# Designing an antibody Fv against a bacterial rubrerythrin diiron-binding domain-containing protein

Target (residues written without a prefix): MIAHDETQVWRLIMDVYEFAMQMEKDGEEHYLDLVKRSSSPGLQKIFTLLAGEEVEHYKYIDQLRQQSAVPQVKNRKVLKNVRNIFIEMREQKEATQAETAITIDAYRHARDIEEKSKTFYLERAKETKDGKIKLIFEQLAAEEEKHLHIMQNIVDFVSRSDPGNWLENAEWHHIDEY

Starting Fv (heavy chain H: and light chain L:, each numbered sequentially): VH: QVQLQESGPGLVKPSETLSLTCTVSGGSISENHSYWGWIRQPPGKGLEWIGSINALGNTLYNPSLKSRVTISVDTSKNQFSLKMNSMTAADTAVYYCARARVTISFLEGGKVKIYLDYWGQGTLVTVSS VL: QSALTQPPSVSGAPGQRVAISCTGSSANIGPRSAAHWYQQLPRTAPKLLIYGNSKRASGVPDRFSGSQSGTSASLVITGLQPEDEADYFCQSFDISLLATVFGTGTKVTVL

Structure prediction before any mutation:
Amino acid sequence: MIAHDETQVWRLIMDVYEFAMQMEKDGEEHYLDLVKRSSSPGLQKIFTLLAGEEVEHYKYIDQLRQQSAVPQVKNRKVLKNVRNIFIEMREQKEATQAETAITIDAYRHARDIEEKSKTFYLERAKETKDGKIKLIFEQLAAEEEKHLHIMQNIVDFVSRSDPGNWLENAEWHHIDEY
Amino acid sequence: QVQLQESGPGLVKPSETLSLTCTVSGGSISENHSYWGWIRQPPGKGLEWIGSINALGNTLYNPSLKSRVTISVDTSKNQFSLKMNSMTAADTAVYYCARARVTISFLEGGKVKIYLDYWGQGTLVTVSS
Amino acid sequence: QSALTQPPSVSGAPGQRVAISCTGSSANIGPRSAAHWYQQLPRTAPKLLIYGNSKRASGVPDRFSGSQSGTSASLVITGLQPEDEADYFCQSFDISLLATVFGTGTKVTVL
């Protein structure tokens, strides 16, 4: 009889790549749900971009699982692209109406998921003895850190008592410097 | 359109070994997120899961049957198989093969979702002298 | 326990609401494992009806709904139709046993 810690059940029924692919698919689907929830065309573009990032992560992991090619995690410049979307939003004078409390909670959930995804990849990097796989997990953790940074900024901006001012504020100009 | 079809003898003598094969078509047995399972149902009774296997050969077995069950997979033939030793009259049942979708929801804190979305039509196996 | 507990039968007239309970344990229904439901028409294979506690499989009418609370799950059929007369099974994965477990089954009779 096997007695197992509930936090490790996935290890007994699937491999690490299969679990990671499900995690990335969950992330993609969550960001697509945020597109539907958000009233902001600019934030919708950001969530669409982030959903696409999760699709690319899924592909990298699938390549590792298949052992058919060594994936190269590309710098897709996600932080700079998000900053450009904020510039576009300001130039179009996008109305920054208050988001509902339910929608803001969904943004917080996405931020929390990104932090957990980063932690997952860092722990898997520590566990593998294959240097190429370790590097890829570390690179994916670094990408999730950028997503976490983006989502933390969005949560901070939309949670302000006067949300109409954050587009005119210079604070987002530095989002791609972290 | 994944389809599953059981094949094997419909009559087995007591103490003999049952051998069934399930052929998968309209999809690959090596697809992600799947286990391939065997379930049985005695006439007029409920469903009993026997076990399952993934394309890598990892198996899960019903603990009450594990000592006499072997499930195997042949990815080149897109098939998986059941062998059950020491058959008795109590093993008379319709035997189904099925695809199990396997997900663990990261969004729900690791909640396990394993469910059978495609089933074969079933094959009656009678154990009789 | 290797089986989930269901009532042996429930019945209702056409148009009425029936509910089927599925009782398990913390190892097989709850925060760690979802419940799923199957419909079995006479002399046919089971068909997936509800998965992930509450999601309907493709082609399943919206009069079928599922829910989970504590270590129990529930299947509800509203607007009961004659073609709903069937056996219904719940199912989950038991994380202690690493095993799929089925409920004892419920026969729904349409009066």
């Amino acid at each position: 009889m096997i007695a197992h810690d509930e936090t490790q059940v996935w290890r007994l029924i699937m491999d690490v790549y299969e679990f990671a692919m499900q995690m990335e698919k969950d992330g993609e689907e969550h960001y697509l749900d945020l597109v539907k929830r958000s009233s902001s065309p600019g934030l919708q573009k950001i969530f669409t971009l982030l959903a696409g990032e999760e699709v690319e992560h899924y592909k990298y992991i699938d390549q590792l699982r298949q052992q058919s090619a060594v994936p190269q995690v590309k710098n897709r410049k996600v932080l700079k692209n998000v900053r450009n979307i904020f510039i576009e939003m300001r130039e179009q004078k996008e109305a920054t109406q208050a988001e509902t409390a339910i929608t803001i909670d969904a943004y917080r959930h996405a931020r929390d998921i990104e932090e957990k995804s980063k932690t997952f990849y860092l722990e898997r990097a520590k566990e593998t003895k294959d240097g190429k796989i370790k590097l890829i997990f570390e690179q994916l953790a670094a990408e999730e850190e950028k997503h976490l940074h983006i989502m933390q900024n969005i949560v901070d901006f939309v949670s302000r008592s006067d949300p109409g001012n954050w587009l005119e504020n210079a604070e987002w100009h530095h989002i791609d410097e972290y | 359109q994944v389809q599953l079809q059981e094949s094997g003898p419909g009559l087995v003598k007591p103490s003999e070994t049952l051998s069934l094969t399930c052929t998968v078509s309209g999809g690959s047995i090596s697809e992600n997120h799947s286990y391939w399972g065997w379930i049985r149902q005695p006439p007029g009774k409920g469903l009993e899961w026997i076990g399952s296997i993934n394309a890598l050969g990892n198996t899960l077995y019903n603990p009450s049957l594990k000592s006499r069950v072997t499930i195997s997979v042949d990815t080149s033939k897109n098939q998986f198989s059941l062998k059950m030793n020491s058959m008795t009259a109590a093993d008379t049942a319709v035997y189904y093969c099925a695809r199990a979708r396997v997900t663990i929801s990261f969004l729900e804190g690791g909640k396990v979702k394993i469910y059978l979305d495609y089933w074969g039509q079933g094959t009656l196996v009678t154990v009789s002298s | 326990q290797s089986a989930l507990t269901q009532p042996p039968s429930v019945s209702g007239a056409p148009g009425q609401r029936v509910a089927i309970s599925c009782t398990g344990s913390s190892a097989n229904i709850g925060p760690r494992s979802a419940a799923h439901w199957y419909q079995q028409l006479p002399r046919t294979a089971p068909k997936l009806l509800i998965y992930g506690n509450s999601k309907r499989a493709s082609g399943v009418p919206d009069r079928f709904s599922g829910s989970q609370s504590g270590t129990s799950a529930s299947l509800v059929i509203t607007g009961l139709q004659p073609e709903d007369e069937a056996d219904y099974f719940c199912q989950s994965f038991d994380i202690s046993l690493l095993a799929t477990v089925f409920g004892t089954g419920t026969k729904v009779t349409v009066l």

All structures and binding outcomes here are computed predictions, not measurements.

## Step 1: H:T103→S + H:I104→Q

Q: In CDR-H3, H:T103 rests against the target's Q22. H:I104 nestles among W10, I13, M14 and F19, and its backbone hydrogen-bonds to Q22. Does H:T103→S + H:I104→Q raise, lower or preserve predicted binding?

A: It lowers it sharply, leaving no reliable binding pose. A polar glutamine probably suits this hydrophobic patch poorly, though the serine may contribute. The starting design remains the current lead.

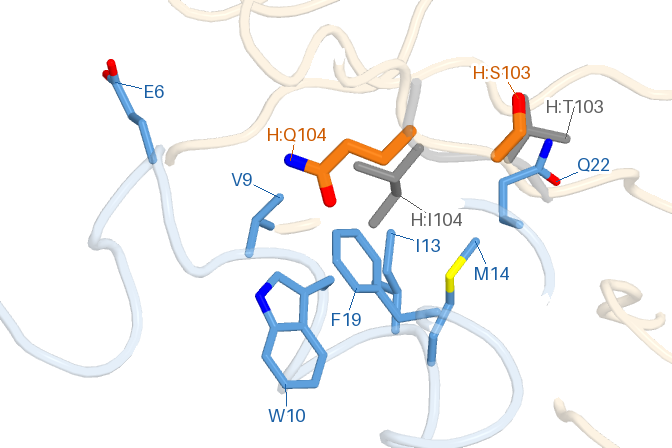
H:T103→S + H:I104→Q near W10, I13, M14, F19 and Q22, with old side chains gray, new ones orange and target residues blue. In every panel, a dashed line is a polar contact in that particular model; only those that persist from model to model count as bonds in the text.

## Step 2: H:S105→N

Q: H:S105, in CDR-H3, only grazes D26. Does H:S105→N compromise predicted recognition?

A: Yes, and the edit is dropped. Asparagine also just grazes D26, while neighboring H:F106 loses contact with I113. The cost may come from a change in loop shape.

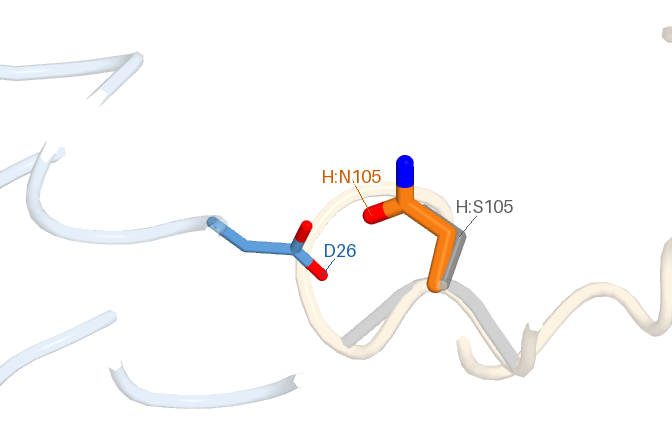
H:S105→N beside D26.

## Step 3: H:Y35→V + H:V112→P

Q: H:Y35 in CDR-H1 hydrogen-bonds to the backbone of I13, and H:V112 in CDR-H3 brushes V9 and I13. How does H:Y35→V + H:V112→P affect predicted binding strength?

A: It falls steeply, with no dependable pose, so neither edit is kept. Valine lacks tyrosine's hydroxyl and proline restricts the backbone. Either could be responsible.

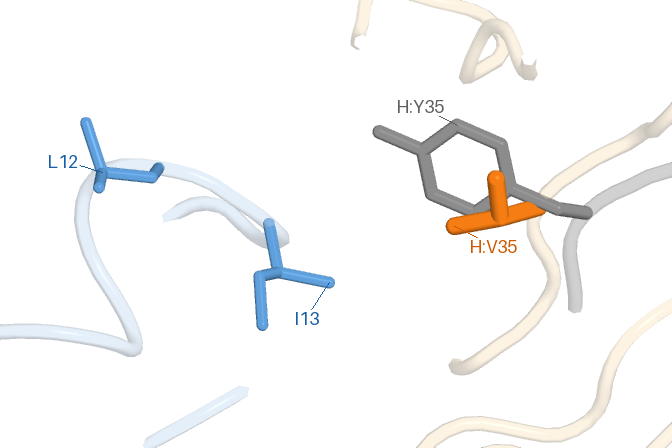
H:Y35→V near L12 and I13.

## Step 4: L:F93→L + L:I95→T

Q: In CDR-L3, L:F93 lies against I13 and L:I95 against E6. Is L:F93→L + L:I95→T predicted to outperform the current lead?

A: No, it underperforms and is set aside. The new residues only skim I13 and V9, respectively. H:L107 gains H109 but loses D26, H:I104 loses I13, and L:R32 loses E6. The smaller side chains probably support this edge of the interface less well.

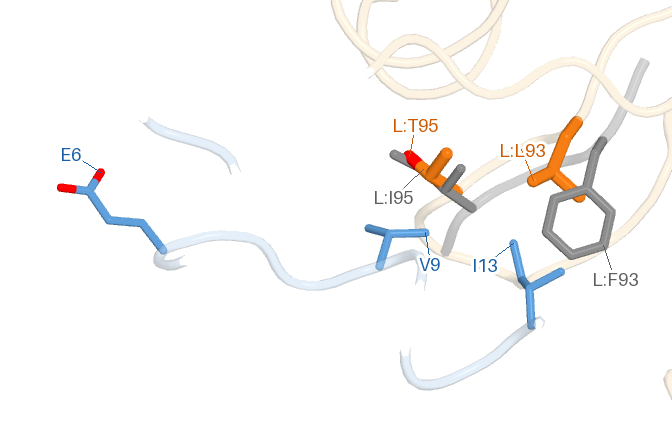
L:F93→L + L:I95→T near E6, V9 and I13.

## Step 5: H:I104→F + H:L107→N

Q: H:I104 occupies the hydrophobic patch, while H:L107, further along CDR-H3, contacts D26, H30 and I113. Does H:I104→F + H:L107→N weaken predicted binding?

A: Yes, so the lead is unchanged. Phenylalanine contacts V9, W10 and F19, while H:N107 trades leucine's packing for a backbone hydrogen bond to H109. Hydrogen bonds to Q22 from H:H33, H:V102 and position H:104 disappear, and H:F106 loses I113. The bulky ring may unseat the loop, but it is not tested alone.

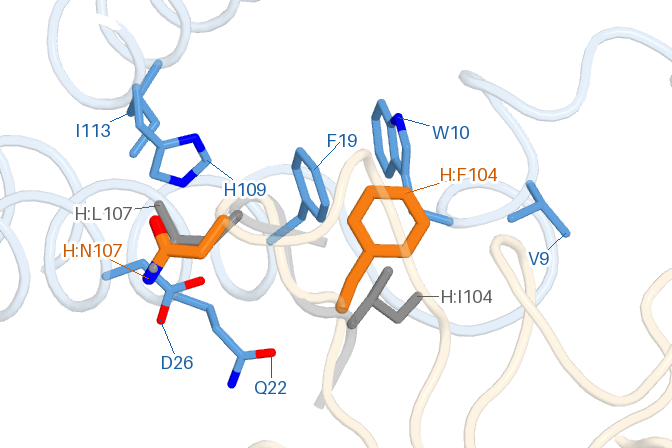
H:I104→F + H:L107→N near W10, F19, Q22, H109 and I113.

## Step 6: H:I104→R + H:V112→T

Q: Consider H:I104→R + H:V112→T, replacing the isoleucine against W10, I13, M14 and F19 and the valine that brushes V9 and I13. Does predicted binding rise, fall or hold?

A: It falls heavily, no trustworthy pose emerges, and both edits are discarded. Burying a charge in a hydrophobic patch is a likely cause, although threonine also adds polarity nearby.

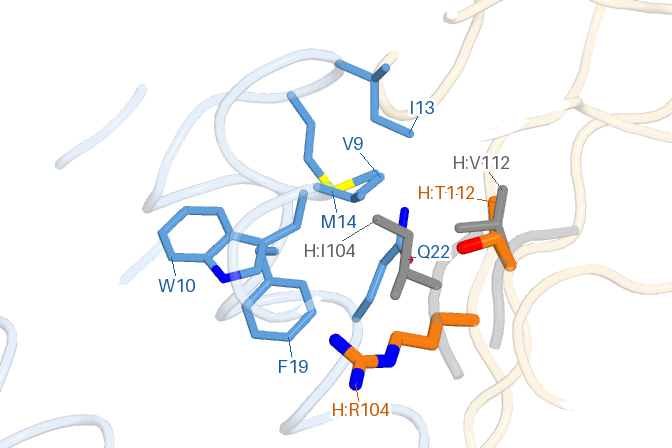
H:I104→R + H:V112→T, laid onto the earlier design's pose, near V9, W10, I13, M14 and F19.

## Step 7: H:H33→W + H:L107→T

Q: H:H33 in CDR-H1 touches and hydrogen-bonds to Q22, and its backbone bonds to E18. H:L107 contacts D26, H30 and I113. Does H:H33→W + H:L107→T compromise predicted recognition?

A: No, recognition improves, and this variant becomes the current lead. Tryptophan spreads over E18, M21, Q22 and Y58 and hydrogen-bonds to the E18 backbone. Threonine keeps leucine's contacts and adds a backbone bond to H109. Broader coverage of the helical surface plausibly helps, but either edit could supply the gain.

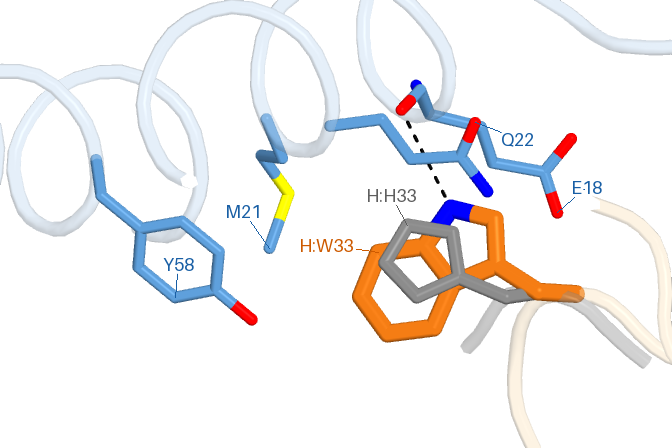
H:H33→W beside E18, M21, Q22 and Y58.

## Step 8: H:V102→P + H:T107→N

Q: The backbone of H:V102, in CDR-H3, hydrogen-bonds to Q22. H:T107 contacts D26, H30 and I113 and bonds to H109. What does H:V102→P + H:T107→N do to predicted binding strength?

A: It decreases greatly, and the pair is rejected. Proline keeps the Q22 bond and touches M14. Asparagine keeps H109 and I113 but loses D26 and H30. That lost packing, or strain from proline, may explain the drop.

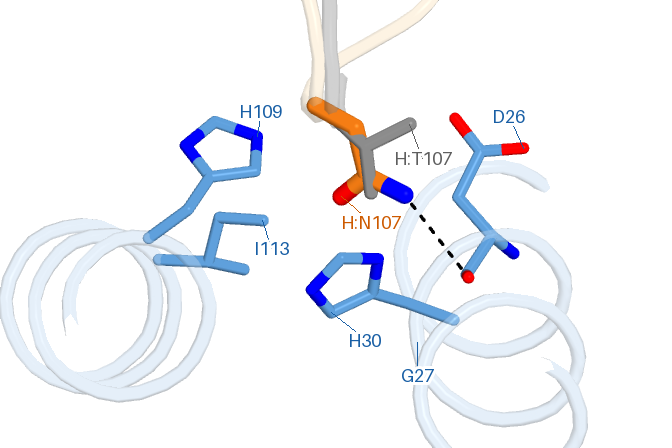
H:T107→N near D26, H30, H109 and I113.

## Step 9: H:T103→E + H:I104→L

Q: In the current lead, H:T103 grazes Q22, while H:I104 contacts W10, M14 and F19 and bonds to Q22. Is H:T103→E + H:I104→L predicted to outperform it?

A: No, it underperforms and is not kept. Glutamate also just grazes Q22. Leucine loses M14 but holds the other contacts, and H:V102 picks up I13. The patch may prefer isoleucine's shape, or the added negative charge may suit this acidic helix poorly.

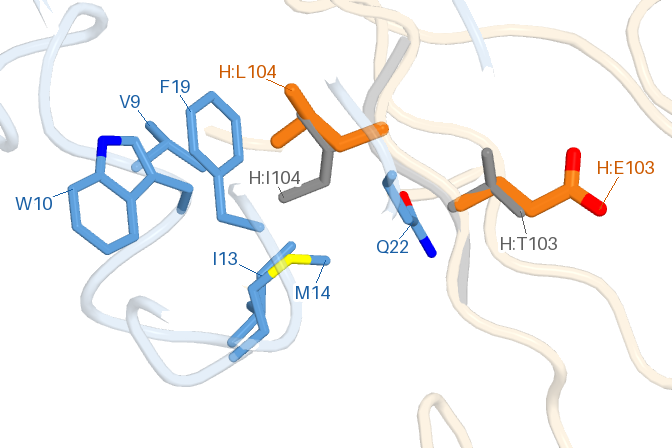
H:T103→E + H:I104→L near W10, M14, F19 and Q22.

## Step 10: H:T107→D + H:I114→V

Q: H:T107 sits against D26, H30 and I113 and bonds to H109. H:I114, also in CDR-H3, leans on I13. Does H:T107→D + H:I114→V weaken predicted binding?

A: Yes, severely, so the lead stands. Aspartate bonds to H109 and contacts I113 but leaves D26 and H30, and H:F106 loses its D26 bond. The shorter H:V114 has no lasting target contact, although H:V102 gains I13 and M14. Repulsion from D26 and the trimmed side chain are both plausible costs.

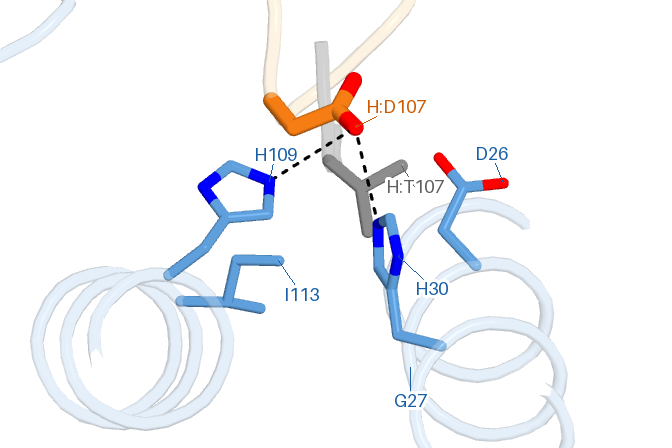
H:T107→D near D26, H30, H109 and I113.

## Step 11: H:V102→M + H:T103→Y

Q: H:V102 bonds to Q22 through its backbone, and H:T103 brushes the same residue. Does H:V102→M + H:T103→Y raise, lower or preserve predicted binding?

A: It roughly preserves it, and the lead is retained. Methionine keeps the bond and reaches I13 and M14, while tyrosine lies against Q22 and hydrogen-bonds to D26. The contacts do not explain why these additions bring no gain.

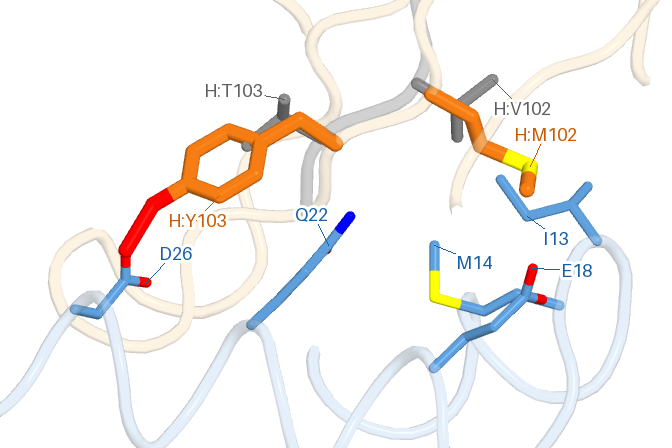
H:V102→M + H:T103→Y near I13, M14, Q22 and D26.

## Step 12: H:S105→L

Q: H:S105 still makes only glancing contact with D26. Does H:S105→L compromise predicted recognition?

A: No, recognition improves, giving a new current lead. Leucine itself only grazes D26, but H:T107 gains backbone and side-chain hydrogen bonds to that residue, and H:W33 reaches M14. As with asparagine in step 2, the effect appears indirect, with leucine perhaps favoring a better-fitting loop shape.

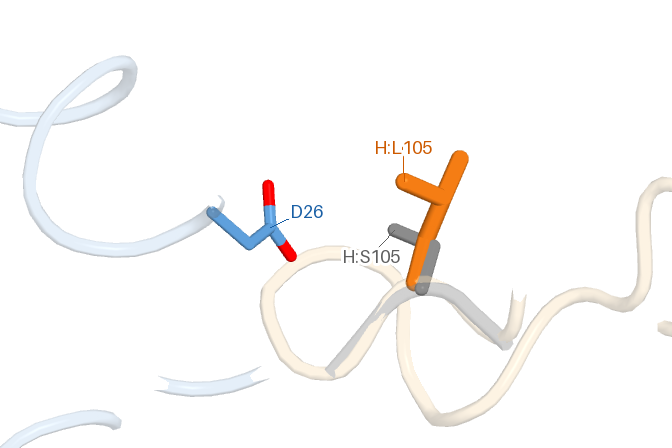
H:S105→L beside D26.

## Step 13: H:V102→Q + H:G110→F

Q: H:V102 has its backbone bond to Q22, while H:G110 in CDR-H3 makes no consistent target contact. How does H:V102→Q + H:G110→F affect predicted binding strength?

A: It drops sharply, and the variant is discarded. Glutamine keeps the Q22 bond and both touches and bonds to I13, while phenylalanine reaches T7, F19 and K116. The pose shifts: H:T103 and H:F106 gain packing, but H:W33 loses M14 and its bond to the E18 backbone, and H:Y35 loses packing against I13. The new contacts seem to come at CDR-H1's expense.

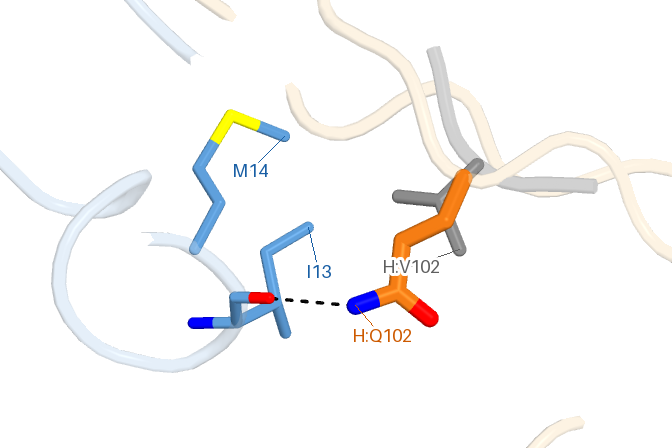
H:V102→Q beside I13 and M14.

## Step 14: H:G110→F

Q: Is H:G110→F alone, replacing that glycine with no regular target partner, predicted to outperform the current lead?

A: No, they perform alike, and the glycine stays. The ring contacts T7, W10 and F19, and H:I104 gains I13, while H:W33 loses M14. Since the ring is tolerated, step 13's decline probably stems from H:V102→Q, alone or in combination with it.

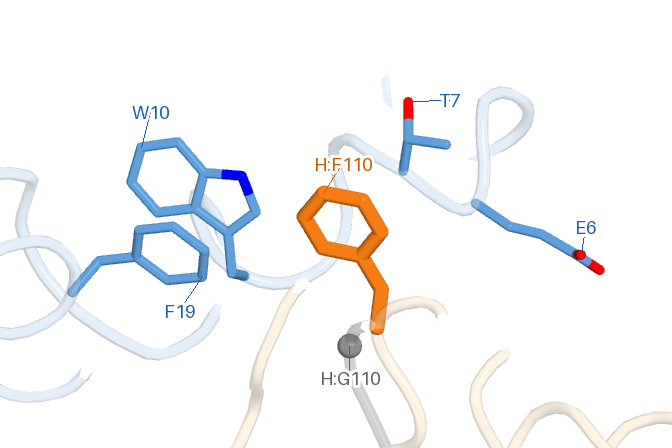
H:G110→F near E6, T7, W10 and F19.

## Step 15: H:A55→R + H:G109→Y

Q: H:A55 in CDR-H2 has no persistent target contact, and H:G109 in CDR-H3 skims E6. Does H:A55→R + H:G109→Y weaken predicted binding?

A: No, it strengthens it, and both edits join the current lead. Arginine forms salt bridges with D15 and E18, despite the like charge of nearby R65. Tyrosine hydrogen-bonds to H109 and lies across H109, I113 and K116. H:N32 trades its R65 bond for contact with E18, and H:T107 loses I113. Charge pairing and added aromatic surface could both help.

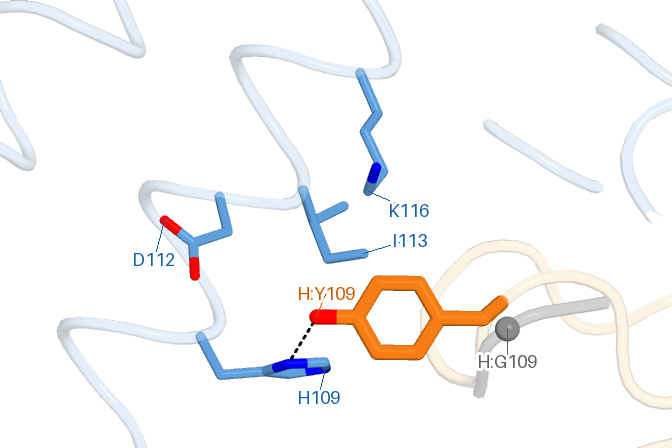
H:G109→Y near H109, D112, I113 and K116.

## Step 16: H:W33→F + H:Y109→G

Q: H:W33 covers M14, E18, M21 and Q22 and hydrogen-bonds to E18. H:Y109 bonds to H109 and covers H109, I113 and K116. Does H:W33→F + H:Y109→G raise, lower or preserve predicted binding?

A: It lowers it, so the lead stays. Phenylalanine loses M14 and, lacking a ring NH, the bond to the E18 backbone. Glycine merely skims E6. H:N32 touches R65 and H:T107 regains I113, apparently too little to compensate. The loss cannot be pinned on either edit alone.

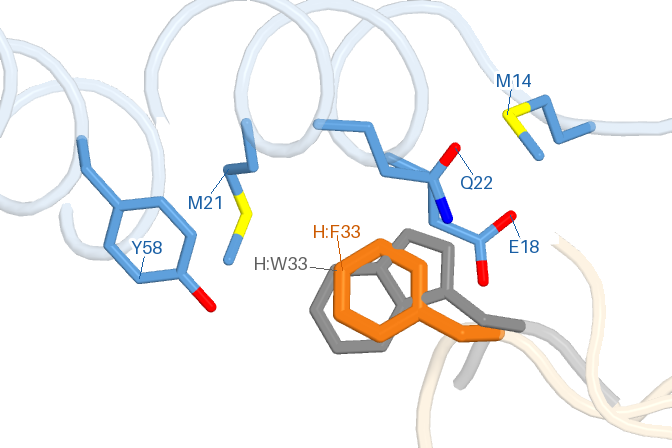
H:W33→F near M14, E18, M21, Q22 and Y58.

## The resulting design

The best design comes from step 15 and carries H:H33→W + H:A55→R + H:S105→L + H:L107→T + H:G109→Y. It is predicted to bind far better than the start, with a confidently modelled interface.

Final sequence: VH: QVQLQESGPGLVKPSETLSLTCTVSGGSISENWSYWGWIRQPPGKGLEWIGSINRLGNTLYNPSLKSRVTISVDTSKNQFSLKMNSMTAADTAVYYCARARVTILFTEYGKVKIYLDYWGQGTLVTVSS VL: QSALTQPPSVSGAPGQRVAISCTGSSANIGPRSAAHWYQQLPRTAPKLLIYGNSKRASGVPDRFSGSQSGTSASLVITGLQPEDEADYFCQSFDISLLATVFGTGTKVTVL

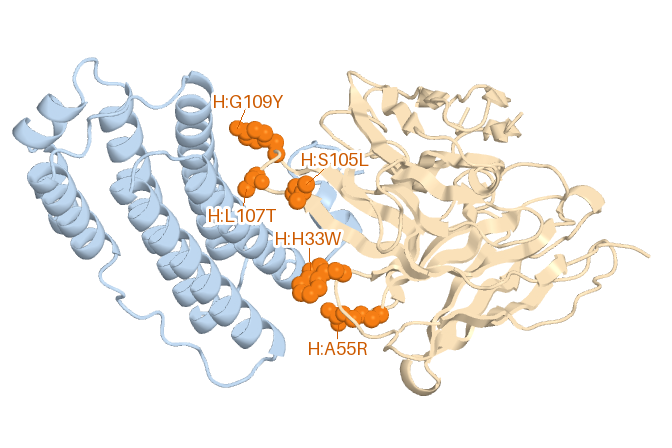
The whole final complex, with the target pale blue, the binder pale orange and side chains that differ from the start as orange spheres.

## What this target wants from a binder

The predictions favor a CDR-H3 that lays hydrophobic side chains on the target's helices while its backbone hydrogen-bonds to Q22, D26 and H109. H:I104 fills the W10, M14 and F19 patch, and every variant replacing it fares worse, though each carries a second edit. H:F106 spans F19, M23, I113, K116 and S117. Small, neutral H:T107 suits D26 and H30, and leucine at H:105 appears to support these contacts indirectly.

Around this core, the favored design has large aromatics able to hydrogen-bond: H:W33 at E18, H:Y35 at I13 and H:Y109 at H109. H:R55 supplies positive charge for D15 and E18. On the light chain, L:R32 pairs with E6, while hydrophobic L:F93 and L:L98 cover I13 and L12.

The predictions disfavor asparagine at H:105. With less certainty, because the edits are paired, they also disfavor polar or charged residues at H:104, asparagine or aspartate at H:107, glutamine or proline at H:102, proline or threonine at H:112, and shrinking the side chains that cover I13. Extra contacts alone, as at H:102, H:103 and H:110, need not improve predicted binding.